Q: A tryptophan on a target helix lies among other aromatic residues at this site. The target is a nucleotidyltransferase family protein from Chloroflexota, possibly just one domain, and the binder is a nanobody, numbered sequentially.

Target: MAYNDIRAAQIEWSAESILDFLRQNRDTLRNMGVKKIGLFGSYVRGEQHSNSDIDLLFSMENMTFVRWMDVWNFLEDHFGSPVDLVPEQDLRIELRPLVLPEVRYVEGL

Starting binder: QVQLQESGGGLVQPGGSLRLSCAASGSVSSIKFMGWYRQPPGKQREWVATIFKDGFTMYADSVKGRFAISRDNAKNTVYLQMNDLKPEDTAVYYCNARLHRSESWGQGTQVTVSS

Predicted starting complex, target first:
Amino acid sequence: MAYNDIRAAQIEWSAESILDFLRQNRDTLRNMGVKKIGLFGSYVRGEQHSNSDIDLLFSMENMTFVRWMDVWNFLEDHFGSPVDLVPEQDLRIELRPLVLPEVRYVEGL
Amino acid sequence: QVQLQESGGGLVQPGGSLRLSCAASGSVSSIKFMGWYRQPPGKQREWVATIFKDGFTMYADSVKGRFAISRDNAKNTVYLQMNDLKPEDTAVYYCNARLHRSESWGQGTQVTVSS
């Protein structure tokens, strides 16, 4: 099989397709220690443009840099787009009133 | 492309301090996070500390409380302040910058802690 670099082919993501991908991968995310994950930012508001980061708010059990990086790599590899993976406790205090009301979490983690 | 240049390594006695610098150039706006790794003699490279774009920091257990990572955004430079140095901190220290699906490494700077 000739494996082409499919990474160059951009996928047009939307709030719904991002959430569907996360739902389809709940078992993988759970196995990496993810407890909660949700979409916020321009994608959840339908205001994204072609170079927008996919903004995800998450929590994980026993977080370390290595474990954070595993989740981040998994997401960036599969979305093929830049991902901003933010731990809930690291969400800046001034941003919380804007982010928390809009975040759409994936169920069943 | 991002280029990294480390400096500040050297020979220091136990209990001493050193400050490492890592200057980034090139496509610096694309950097997601930067950090330091080290390779002790005869051992594999190991993670030391990371600073994220928003200023959040993480440290390996072996250096917590002794090392501090910081950043000067105007100079695109990350620092590693190393205090209370011990012989086991002897290593080549490497700066790393992570981008979307790529990364850059510096050439390394030697830190030797010797009595």

What kind of evidence is there?

A: All structures and binding effects here are predicted, and none is an experimental measurement. Each variant is compared with the baseline, the best design so far.

Q: What comes of mutating the binder's aspartate 54 to leucine? In CDR2, it only grazes target Asp90.

A: The variant is predicted to bind more tightly and becomes the baseline. Leu54 brushes target Val86 and Arg92, while binder Phe56 gains Val86 and Pro87, and binder Lys32 pairs with Asp84. Removing a negative charge near target carboxylates probably helps.

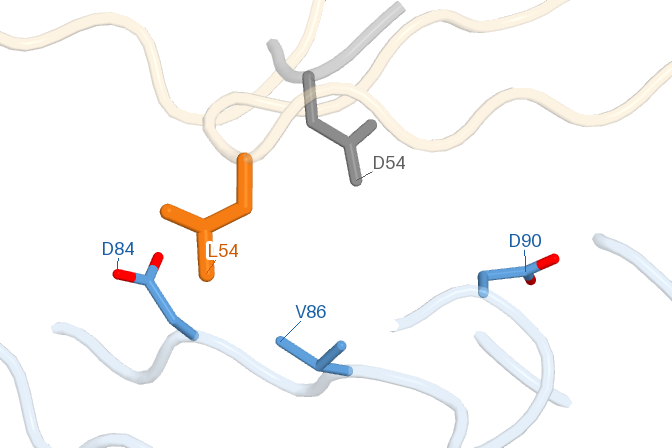
Aspartate 54 to leucine near target Asp84, Val86 and Asp90, with the old side chain gray, the new one orange and target residues blue. The close-ups each come from a single predicted structure, whose polar contacts are dashed; some don't hold up in repeat predictions, and the text doesn't count them.

Q: And phenylalanine 33 to asparagine? This CDR1 ring rests on target Phe65, Trp68, Met69 and Trp72.

A: The modelled interface deteriorates sharply. Asn33 keeps only a light touch on Trp68, and is presumably too small and polar to cover this hydrophobic patch.

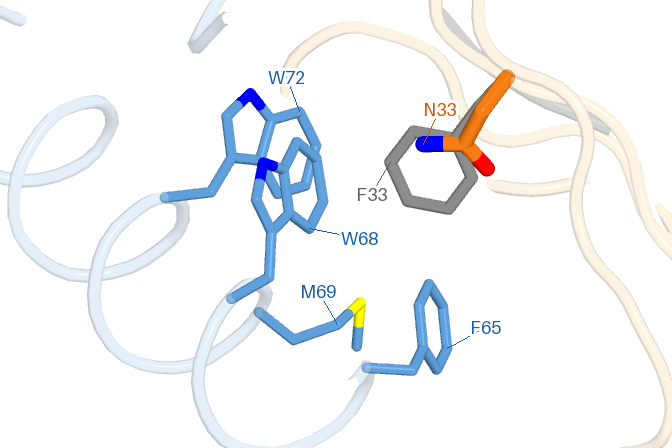
Phenylalanine 33 to asparagine, with target Phe65, Trp68, Met69 and Trp72.

Q: What about leucine 54 to methionine with arginine 98 to leucine? Leu54 skims target Val86 and Arg92; Arg98, in CDR3, lies against Trp72 and hydrogen-bonds to Asn73.

A: The pair is expected to reduce affinity. Met54 reaches target Phe40 and Leu98 retains Trp72, but the Asn73 bond disappears, along with binder Lys32's salt bridges and binder His100's bond to Glu76. Either mutation could be responsible.

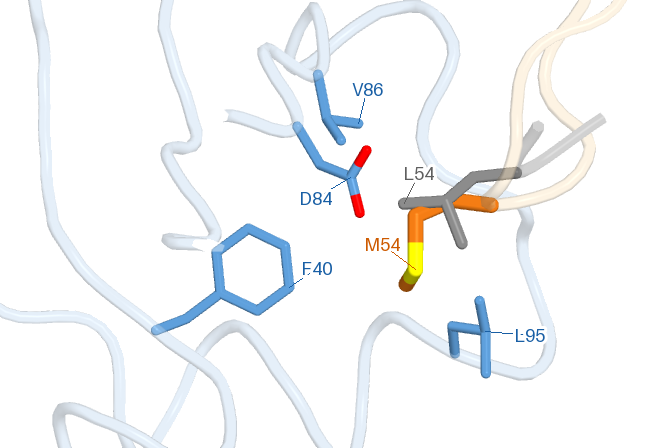
Leucine 54 to methionine, with target Phe40, Asp84, Val86 and Leu95.

Q: Take phenylalanine 52 to aspartate with leucine 54 to aspartate. Phe52, in CDR2, contacts target Phe65 and Trp68, while Leu54 makes its light contacts.

A: This variant scores far below the baseline. Neither aspartate holds a steady contact, the pose shifts and binder Lys32 loses its partners. Two added negative charges probably suit this hydrophobic and acidic surface poorly.

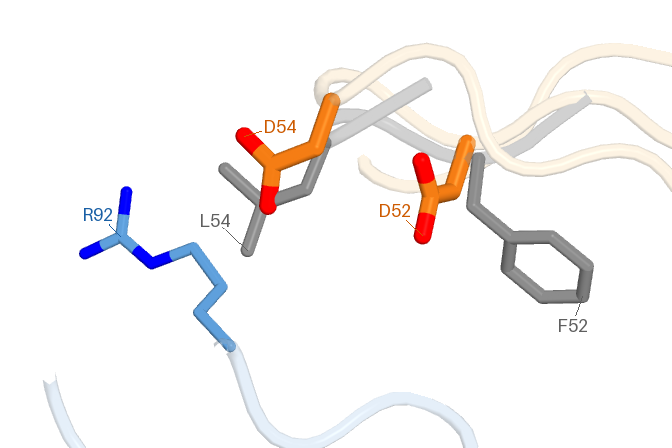
Phenylalanine 52 to aspartate and leucine 54 to aspartate near target Arg92, with the old binder laid onto the new pose.

Q: What if only phenylalanine 52 to serine is made, at that same Phe65 and Trp68 contact?

A: It is predicted to destabilize the complex greatly. Ser52 makes no lasting contact, and binder Phe56 loses Pro87. With no charge added, the missing ring is the likely cause.

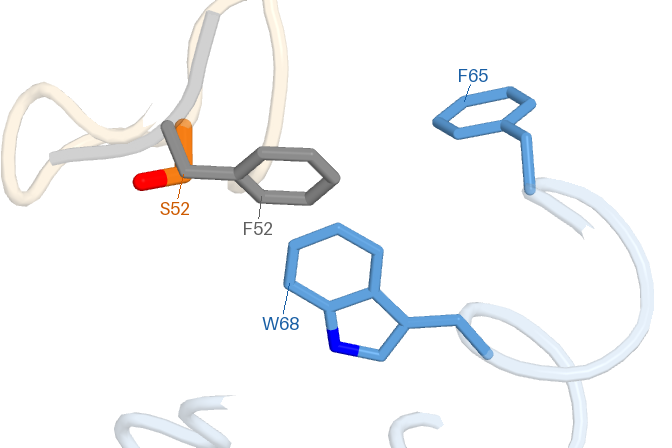
Phenylalanine 52 to serine, with target Phe65 and Trp68.

Q: How does phenylalanine 56 to tyrosine fare? This CDR2 residue covers target Val86, Pro87 and Asp90.

A: The variant is predicted to bind much more weakly. Tyr56 retains only Asp90. Its hydroxyl may be hard to accommodate, pushing the ring off the valine and proline.

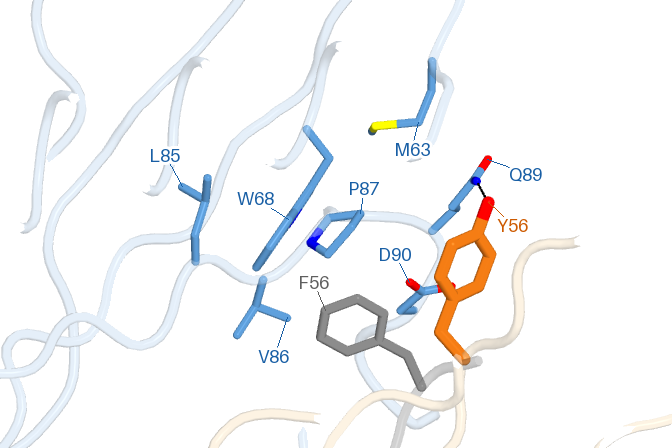
Phenylalanine 56 to tyrosine, with target Trp68, Val86, Pro87, Asp90 and their neighbors.

Q: And phenylalanine 56 to isoleucine with arginine 98 to isoleucine? The ring sits on target Val86, Pro87 and Asp90, the arginine on Trp72 and Asn73.

A: Together they score far below the baseline. The binder cannot be placed reliably, so there are no contacts to explain the result or divide the blame.

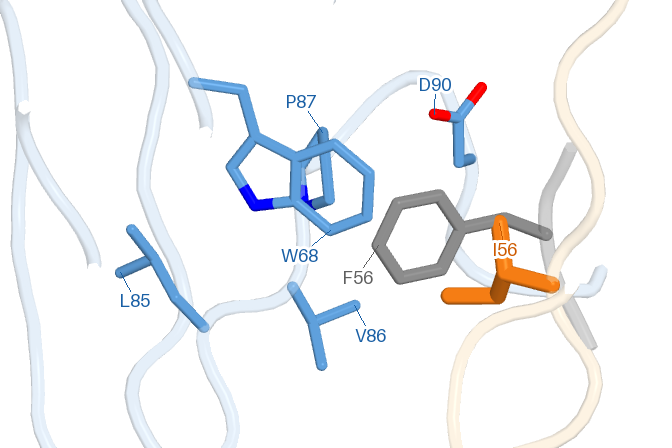
Phenylalanine 56 to isoleucine, with target Trp68, Leu85, Val86, Pro87 and Asp90.

Q: In CDR2, binder Lys53 forms a salt bridge with target Asp53. What does lysine 53 to serine do?

A: Predicted affinity is about the same, and the baseline stays. Ser53 merely grazes target Asp84. The bridge seems to add little, perhaps because water competes for both charges.

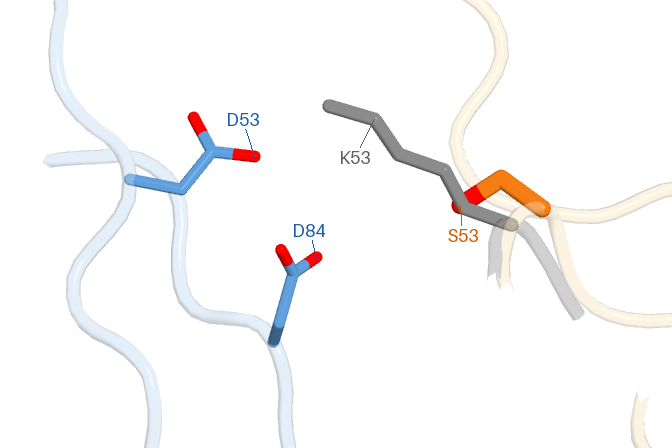
Lysine 53 to serine, with target Asp53 and Asp84.

Q: What about methionine 58 to leucine? This CDR2 side chain nestles against target Met63, Phe65 and Trp68.

A: The mutation is expected to reduce affinity. Leu58 holds only Phe65, suggesting that a branched chain cannot match methionine's flexible reach.

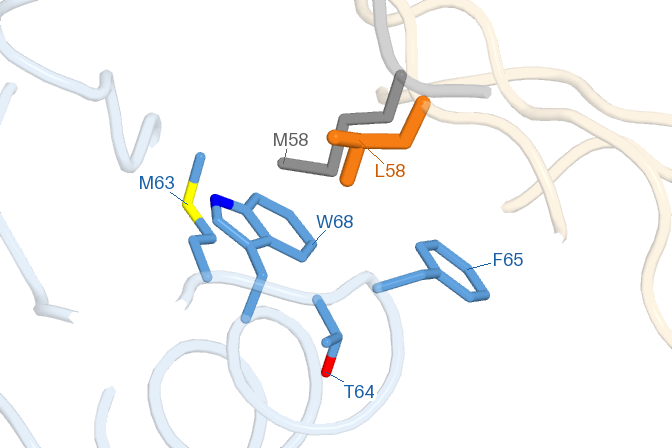
Methionine 58 to leucine, with target Met63, Thr64, Phe65 and Trp68.

Q: Consider phenylalanine 56 to tryptophan with histidine 100 to phenylalanine. Phe56 covers target Val86, Pro87 and Asp90; His100, in CDR3, hydrogen-bonds to Glu76 and lies against Ser81 and Pro82.

A: The modelled interface improves, and both mutations enter the baseline. Trp56 keeps the old contacts and adds target Trp68. Phe100 gives up the hydrogen bond but still packs against Glu76 and adds Gly80. Broader nonpolar coverage may explain the gain, though neither mutation can be credited alone.

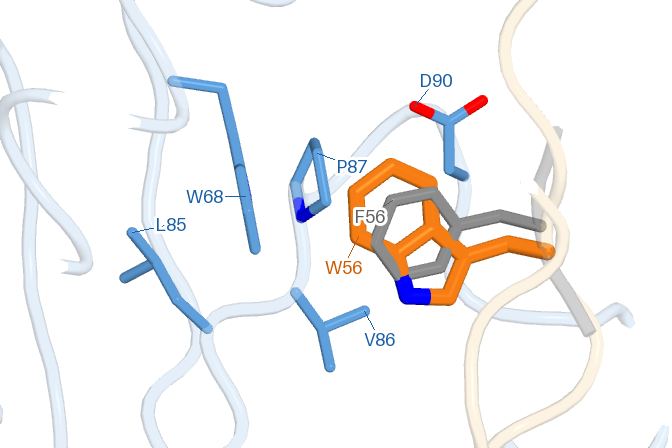
Phenylalanine 56 to tryptophan, with target Trp68, Leu85, Val86, Pro87 and Asp90.

Q: And lysine 32 to serine? This CDR1 lysine forms salt bridges with target Asp53 and Asp84 and leans on Pro82.

A: The change is expected to enhance affinity and is carried forward. Ser32 only brushes target Trp72 and Glu76, so the contacts do not explain the gain. Possibly, confining the lysine costs more than its bridges return.

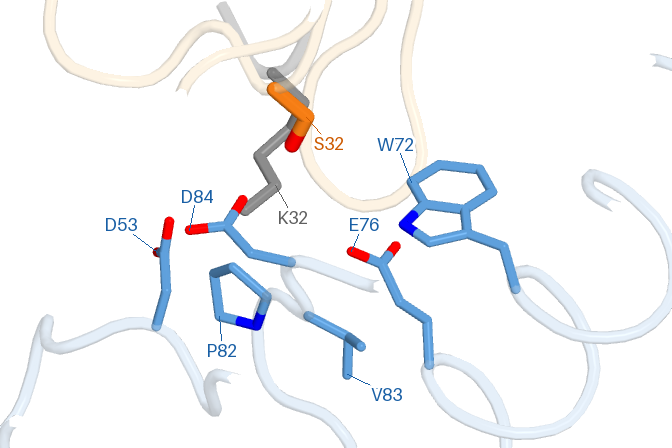
Lysine 32 to serine, with target Asp53, Trp72, Glu76, Pro82 and Asp84.

Q: What happens with phenylalanine 100 to alanine, where the ring spans target Glu76, Gly80, Ser81 and Pro82?

A: The variant is predicted to bind more weakly. Ala100 just reaches Glu76, and a new salt bridge from binder Arg101 to target Asp77 does not compensate. The ring's coverage of this loop appears useful.

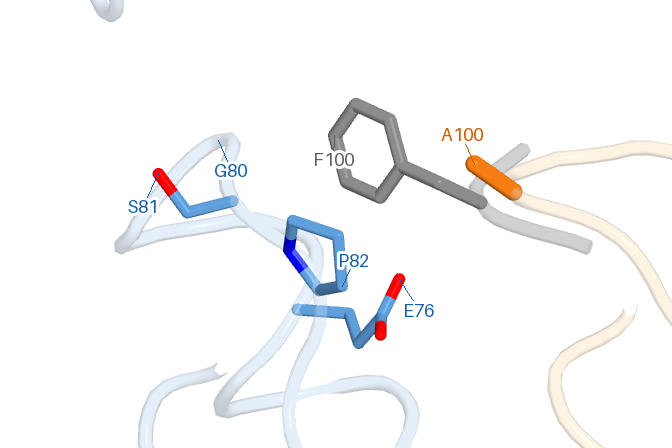
Phenylalanine 100 to alanine, with target Glu76, Gly80, Ser81 and Pro82.

Q: Binder Leu54 now rests on target Phe40. What about leucine 54 to isoleucine?

A: The modelled interface deteriorates markedly. Ile54 contacts Val86 instead of Phe40. The two residues are equal in size, so branching next to the backbone probably spoils the fit.

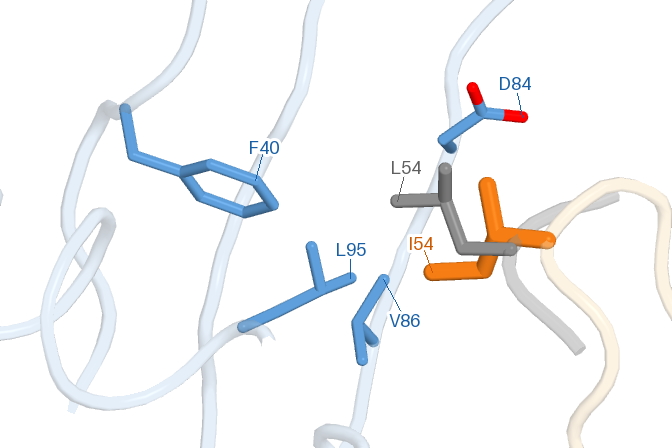
Leucine 54 to isoleucine, with target Phe40, Asp84, Val86 and Leu95.

Q: And serine 30 to glycine with arginine 98 to glutamine? Ser30, in CDR1, has no steady partner, while Arg98 meets target Trp72 and Asn73.

A: The pair scores about level with the baseline and is not kept. Gly30 is likewise unengaged, and Gln98 keeps Trp72 without the Asn73 bond. That bond and the charge may be dispensable, unless the glycine offsets their loss.

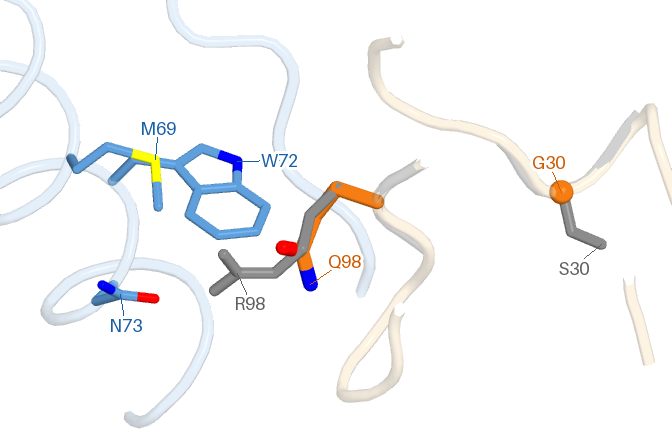
Arginine 98 to glutamine and serine 30 to glycine, with target Met69, Trp72 and Asn73.

Q: Take phenylalanine 33 to arginine with leucine 54 to valine. Phe33 lies on target Trp68, Met69 and Trp72, and Leu54 on Phe40.

A: The combination is predicted to destabilize the complex severely, and no dependable pose emerges. A charge on the hydrophobic patch and another branch next to the backbone are both plausible causes.

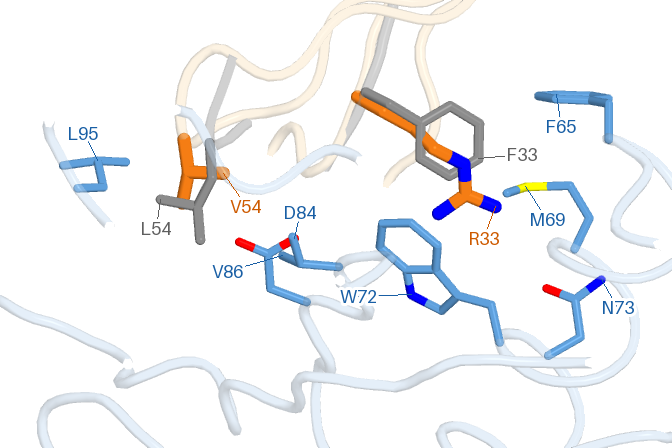
Phenylalanine 33 to arginine and leucine 54 to valine, with target Phe65, Met69, Trp72, Val86 and nearby residues.

Q: How about phenylalanine 52 to threonine, where the ring still meets target Phe65 and Trp68?

A: This is expected to reduce affinity substantially. Thr52 keeps Trp68 but loses Phe65, and binder Arg98 trades Trp72 for a salt bridge with Glu76. Like serine, threonine seems too small to replace the ring.

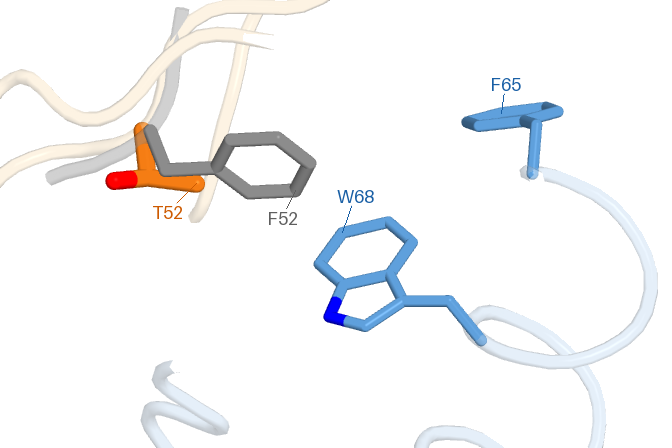
Phenylalanine 52 to threonine, with target Phe65 and Trp68.

Q: And leucine 99 to methionine, a CDR3 position in faint contact with target Trp72?

A: Predicted binding is essentially unchanged, so leucine stays. Met99 touches Trp72 just as lightly, suggesting a peripheral position.

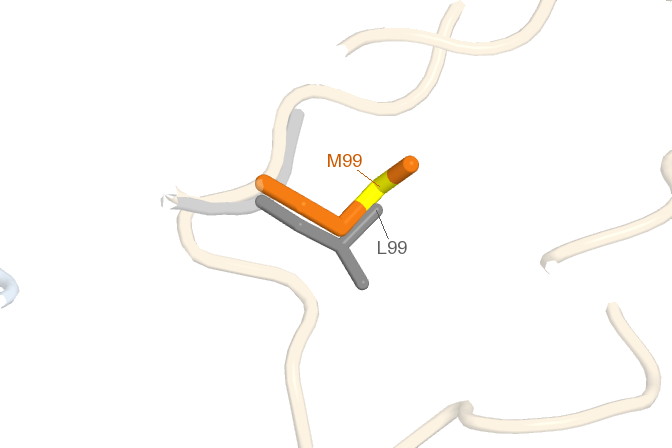
Leucine 99 to methionine, with no target residue close enough to be drawn.

Q: Which design comes out best overall?

A: It carries lysine 32 to serine, aspartate 54 to leucine, phenylalanine 56 to tryptophan and histidine 100 to phenylalanine. It is predicted to bind much more tightly than the start, with a confidently modelled interface.

Final binder: QVQLQESGGGLVQPGGSLRLSCAASGSVSSISFMGWYRQPPGKQREWVATIFKLGWTMYADSVKGRFAISRDNAKNTVYLQMNDLKPEDTAVYYCNARLFRSESWGQGTQVTVSS

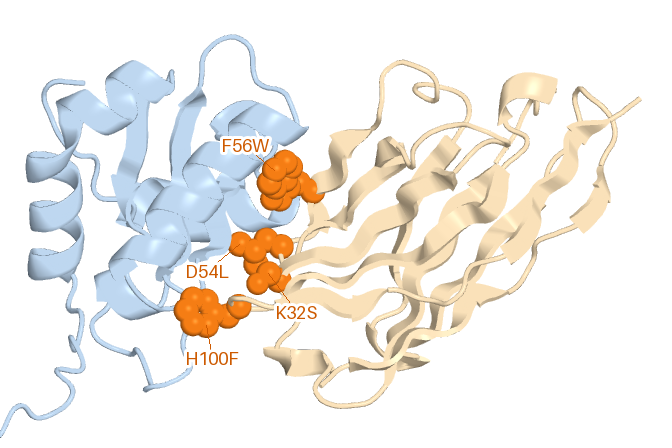
The final complex, target pale blue and binder pale orange, with side chains that differ from the start as orange spheres.

Q: What does this target want from a binder?

A: The predictions favor hydrophobic coverage of target Phe65, Trp68, Met69 and Trp72, chiefly by binder Phe33 and Phe52, with flexible Met58 alongside. Framework Trp47 and CDR2 Thr50 also contact Phe65, though neither is varied. Around that core, they favor leucine at binder position 54 against target Phe40, tryptophan at 56 across Trp68, Val86, Pro87 and Asp90, and phenylalanine at 100 over the loop from Gly80 to Pro82.

Salt bridges appear less valuable: serine is preferred at binder position 32 and tolerated at 53, while 30, 98 and 99 allow some latitude. The predictions argue against small or polar replacements at 33 and 52, aspartate or isoleucine at 54, tyrosine at 56, leucine at 58 and alanine at 100.